Side-chain replacements in a minibinder against a DUF4154 protein

The target is a DUF4154 domain-containing protein from Comamonadaceae.

Target sequence: MHMTFQSLSFMTAQTLLGVQVHGLRALTALLALGSVWTAQAQSTAAGQTVDRIKAAYVYNFAKFVELPGSDDKSIRVCLLGKDDLNGSMHSLNHRMAQGREILVRKDVTLDQLKDCTMAFVGEGDARMLPAVVRQLGSAPVLLVSDARQAMDQGAHLSLIFNDDRVEFDVNLLNLQKSSIKASSQMLKLARVVIR

Starting binder sequence: SGIDREIERERDRFLRTGKIEPELINIVFFGIAGILDEAGDDLDLERDEQWLRFVEGILERYPDDLNDKTREYAEALRADLRERIRRARA

Predicted complex (target, then binder):
Amino acid sequence: MHMTFQSLSFMTAQTLLGVQVHGLRALTALLALGSVWTAQAQSTAAGQTVDRIKAAYVYNFAKFVELPGSDDKSIRVCLLGKDDLNGSMHSLNHRMAQGREILVRKDVTLDQLKDCTMAFVGEGDARMLPAVVRQLGSAPVLLVSDARQAMDQGAHLSLIFNDDRVEFDVNLLNLQKSSIKASSQMLKLARVVIR
Amino acid sequence: SGIDREIERERDRFLRTGKIEPELINIVFFGIAGILDEAGDDLDLERDEQWLRFVEGILERYPDDLNDKTREYAEALRADLRERIRRARA
């Protein structure tokens, strides 16, 4: 006695007649699952997009900051620590800014900072920032960080994620102490400029 | 592809569809400024007309996604692009 085929036909007929009620429950469950998947995928993609936007800001900073050593053929962008914006900082490598080639340097130590043109300290390495600031002093190395306390701790430029946007702050006093000049085109877009 | 190429793709997508993710507006404006600064006196009518259409389109279609500072930045880009186009046509 094979009741499976008739049982399936009965379930199919009942499903068609009950679609208004059971379809609403199944639709609610599918929407809930889809909402979780969509929200999770959207959050992951938004995080990767934010990292690429931050890297694009660093690239454009290199276009608009007068960096010492204008006779150098390269702009050495040094990563202090492990945070490279999930690989996004490597998209700068071999790009041109102000007629100089950008060279991204990984695993840079404090002793090597004097050889950098720009230095990046990510939020994941925020603990390093006080030591990097002390090592740099007034050296002409542009310090960029997306660490929450970057401006208070002495970075020249801070990247901030606020209201679903990346913005940046500028410490003009610290830039001046390091003999670094920023273009007015960059300063006009800054959220905050500390004078 | 490079960062400037990604910015140009966002321009082209907006010119085609009228849509942009609002979180990209500021970095594209900054990217335009960088592209124009590197071009200097190199007057490229087609490039500058495409960027002008982009900037004007954002001001028209996305006014609520611009704060006062970014609106002023966009207006300055628009003025610069209009002047560059005027010079290229002269």

The structures and outcomes here are computed rather than measured, each effect reflecting how a prediction model scores the interface.

The first trial makes two replacements in the binder's first helix, I3V and D4N. In the starting design, our initial template, I3 rests against target A56, Y59 and L92, while D4 forms a salt bridge with target K63. The variant scores far below the template. V3 reaches only Y59, N4 offers K63 a neutral hydrogen bond, and binder E38 and Y73 also lose contacts. Both the smaller hydrophobic surface and the missing charge could matter, but this pair cannot separate them.

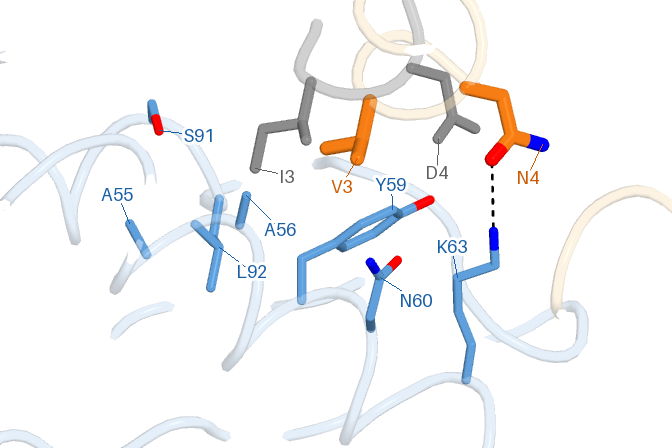
Binder I3V and D4N, with old side chains gray, new ones orange, and target A55, A56, Y59, N60, K63, S91 and L92 blue. Each close-up shows one of several predicted models, with close polar atoms joined by dashes; a bond that most other predictions lack is treated as absent in the text.

The second trial pairs I3L with I27F. Binder I3 covers the patch just described, and I27, in helix 2, lies against target I53, A56 and Y57. This design also scores far below the template. It cannot be placed on the target with confidence, so there are no new contacts to read. Both replacements stay hydrophobic, which suggests that shape matters at one or both sites.

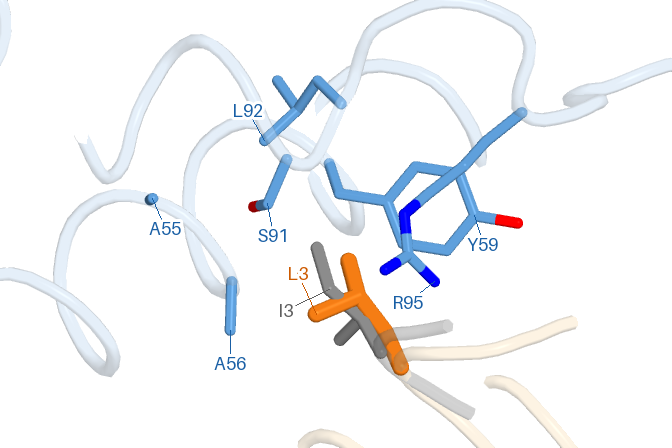
Binder I3L with target A55, A56, Y59, S91, L92 and R95.

Next come L24E and K69F. Binder L24, in helix 2, touches target I53, and K69, in helix 4, hydrogen bonds to the backbone of target A190 and R191. The score falls far below the template's, again without a reliable binding arrangement. Glutamate would put a charge beside a hydrophobic residue, and a phenyl ring cannot donate lysine's hydrogen bonds, so either could be responsible.

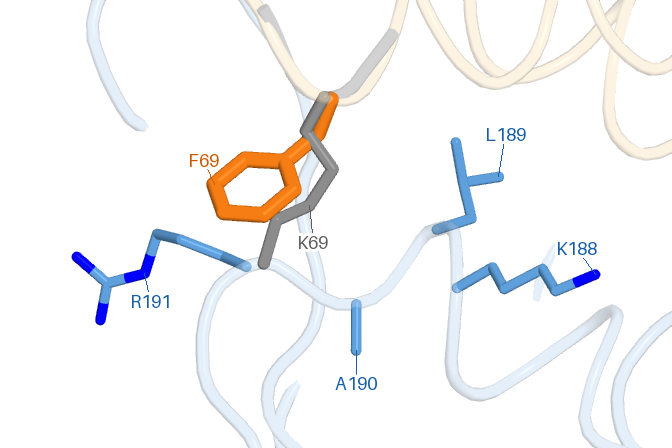
Binder K69F, overlaid on the template's pose, with target K188, L189, A190 and R191.

Trial 4 changes only the binder leucine beside target I53, with L24Q. It scores far below the template. The glutamine merely grazes target T49 and I53. Since even an uncharged polar residue is costly here, the likely requirement is nonpolar surface against I53.

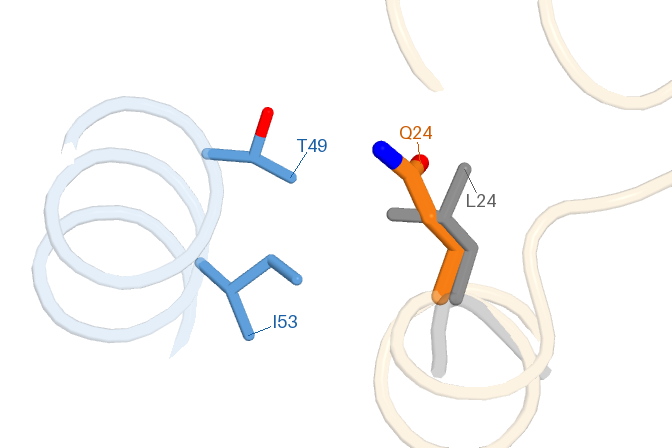
Binder L24Q beside target T49 and I53.

At the binder's N terminus, S1E replaces a serine that just brushes target R95. The result is about level with the template. E1 makes no lasting target contact, perhaps because the chain end is too mobile to hold a salt bridge, and the serine stays.

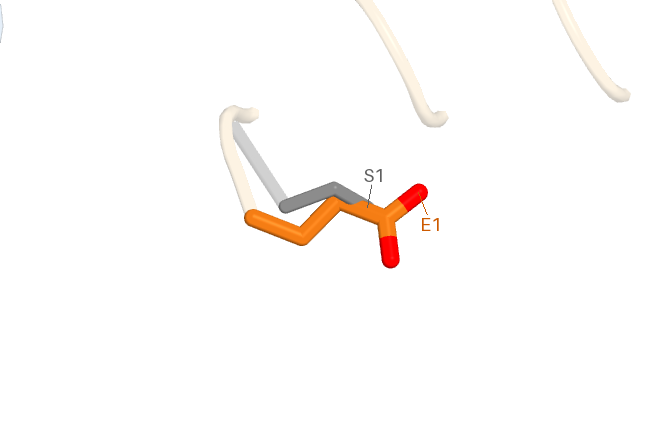
Binder S1E, with no target residue near enough to draw.

Trial 6 combines G2P and I27P. Binder G2 is a loop residue in marginal contact with target R95, whereas I27 sits on target I53, A56 and Y57. The pair scores far below the template, and its placement on the target is uncertain. Proline lacks the amide hydrogen used in helical hydrogen bonding, so distortion of helix 2 is plausible, although G2P may contribute.

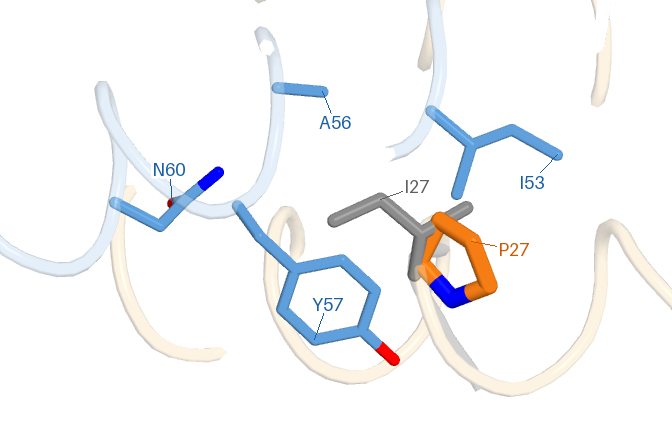
Binder I27P, overlaid on the template's pose, with target I53, A56, Y57 and N60.

Farther along binder helix 2, E38V replaces a glutamate that lies against target K63 and forms a salt bridge with it. This variant scores far below the template. V38 has no consistent partner, and binder A33 loses its contact with target F64. The missing charge pair is a likely cause, though valine is also shorter and less suited to a helix.

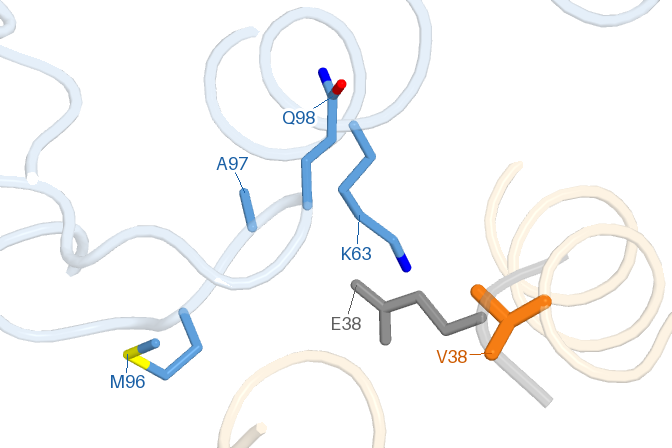
Binder E38V with target K63, M96, A97 and Q98.

E38M exchanges the same partner of target K63 for a long, flexible side chain. Again the score is far below the template's. M38 fails to settle on the target, while binder D37 loses its packing with target F64 and binder Y73 its hydrogen bond to target Q185. Methionine has length and suits helices, so the two trials together point to the negative charge.

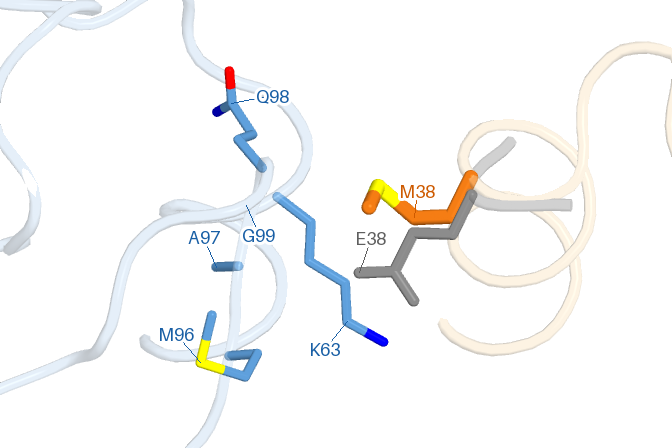
Binder E38M with target K63, M96, A97, Q98 and G99.

Trial 9 is P22T, near the start of binder helix 2, where the proline's backbone hydrogen bonds to target R165. It scores below the template, though less severely than the preceding losses. T22 only skims R165. Proline's restricted geometry may hold the backbone in position for that bond.

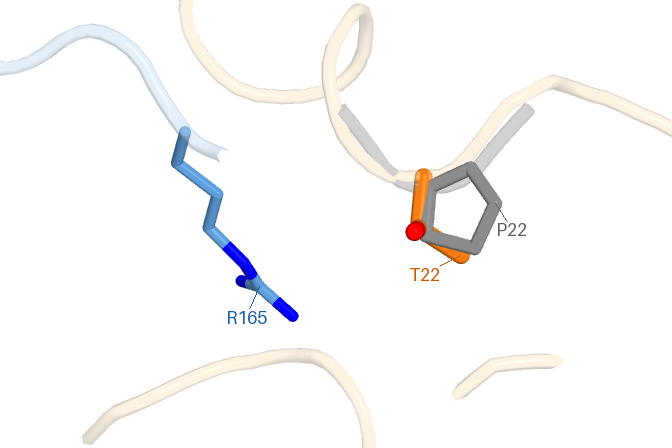
Binder P22T beside target R165.

N67Q lengthens a binder loop residue that lightly touches target E167. The score is essentially unchanged. Q67 makes the same glancing contact, so the extra methylene seems to add nothing, and the starting design remains the template.

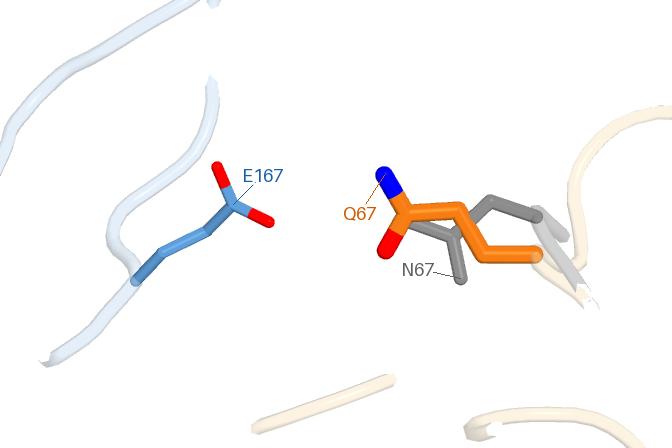
Binder N67Q beside target E167.

In binder helix 4, T70V swaps a hydroxyl for a methyl on a residue at the very edge of contact with target L189. This design scores above the template and takes its place. V70 still only brushes L189, so the contacts do not explain the gain. A nonpolar group of similar shape may simply suit the neighbourhood of a leucine better.

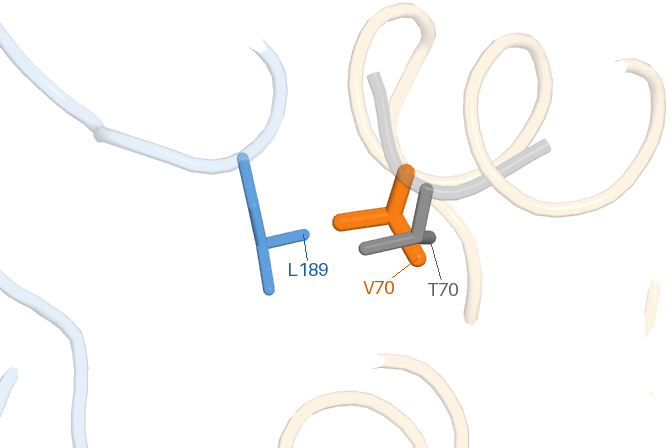
Binder T70V beside target L189.

With V70 in place, trial 12 introduces R13V and E38D. Binder R13, in helix 1, has no stable target contact, and E38 pairs with target K63. The variant scores about even with the template and is not carried forward. D38 keeps both the packing and the salt bridge, supporting the idea that charge matters more than length here. Target R165 also regains a backbone hydrogen bond from binder P22 and a salt bridge with binder D65, both seen in the starting design.

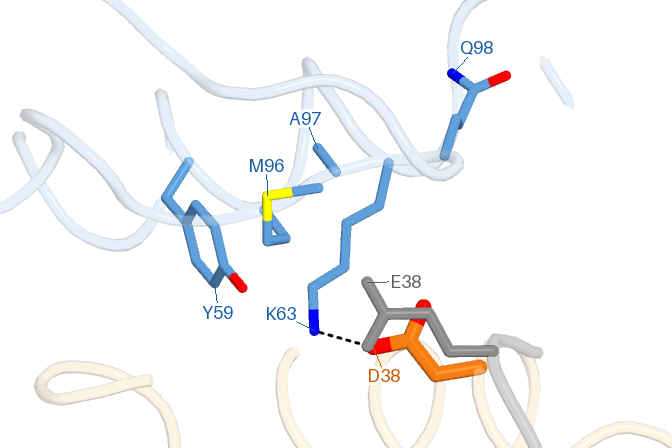
Binder E38D with target Y59, K63, M96, A97 and Q98.

R13F and F30L follow. Binder R13 is outside the interface, while F30, in the middle of helix 2, nestles among target Y57, N60, F61, F64, M186 and L189. Together they score far below the template. F13 stays unengaged, L30 no longer reaches F61 or M186, and the binder shifts. Its E23 meets target I53, but its I3 leaves target L92, and its A33 and D37 leave target F64. An underfilled pocket is the likeliest explanation, although F30L is not tested alone.

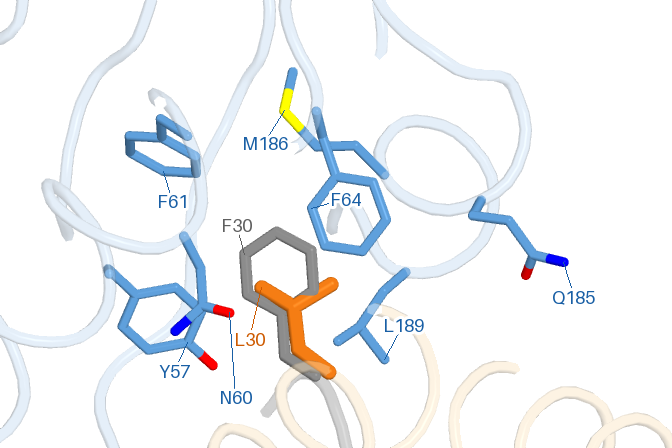
Binder F30L among target Y57, N60, F61, F64, Q185, M186 and L189.

Trial 14, E23F, replaces a binder helix 2 glutamate that leans on target R165 in the current template. The score drops far below that of the template. F23 lies against target T49 and I53 instead, and binder F30 picks up target F168. In binder helix 4, however, K69 loses its hydrogen bond to target R191, and Y73 loses its bond to target Q185 and its packing with K188. The added hydrophobic contact appears to come at that helix's expense.

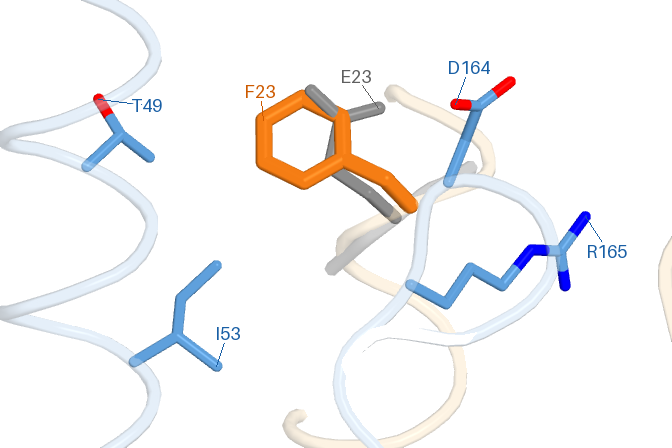
Binder E23F with target T49, I53, D164 and R165.

Trial 15 makes D37L and D65L. Binder D37, in helix 2, sits against target F64, and the loop residue D65 hydrogen bonds through its backbone to target R165. The combination scores above the template, and both replacements are kept. L37 stays on F64, L65 preserves the backbone bond, and binder E38 gains a hydrogen bond to the backbone of target Q98. Leucine is probably a better neighbour for an aromatic ring than a carboxylate, but neither replacement can be credited separately.

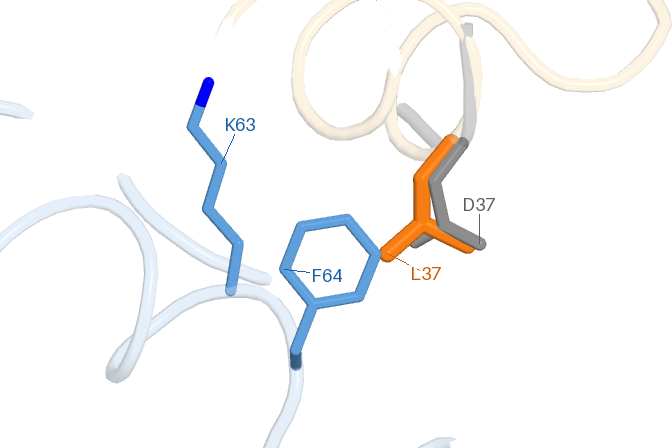
Binder D37L beside target K63 and F64.

On this new template, F30Y adds a hydroxyl to the binder ring surrounded by target Y57, N60, F61, F64, M186 and L189. It scores far below the template. Y30 keeps most of those neighbours but trades M186 for target F168. Binder N67 gains a hydrogen bond to target E167, while binder Y73 loses its bond to target Q185 and its packing with K188. The largely nonpolar pocket probably accommodates the hydroxyl poorly, unsettling helix 4 much as E23F seems to.

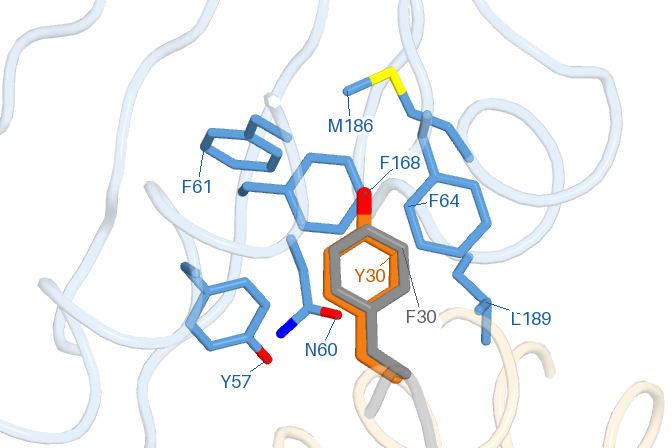
Binder F30Y among target Y57, N60, F61, F64, F168, M186 and L189.

The best design is therefore that of trial 15, carrying D37L, D65L and T70V. It scores far above the starting design, and its interface is predicted with confidence.

Final binder sequence: SGIDREIERERDRFLRTGKIEPELINIVFFGIAGILLEAGDDLDLERDEQWLRFVEGILERYPDLLNDKVREYAEALRADLRERIRRARA

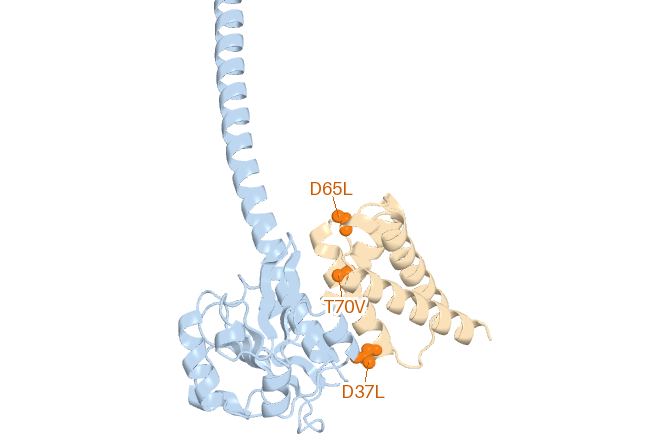
The final complex, with the target pale blue, the binder pale orange, and binder L37, L65 and V70 as orange spheres.

The predictions favor a binder that presents a closely fitted hydrophobic face along helix 2. Its centre is phenylalanine at position 30, in the pocket lined by target Y57, F61, F64, M186 and L189. Binder L24 and I27 cover the region around target I53, and binder I3 extends the surface to target Y59 and L92, although both isoleucines are tested only in paired replacements. Nonpolar side chains are also favored at the margins, with valine at binder position 70 and leucines at 37 and 65 taken together.

Around that core, the preferred polar contacts are an acid at binder position 38, and probably another at 4, for target K63, and proline at 22 presenting its backbone to target R165. Binder K69 and Y73 hold the target backbone at Q185, A190 and R191, and several low-scoring variants loosen that hold. The things to avoid are polar residues at 24, neutral ones at 38, phenylalanine at 23, tyrosine and probably leucine at 30, and, on paired evidence only, proline or a bulky ring at 27.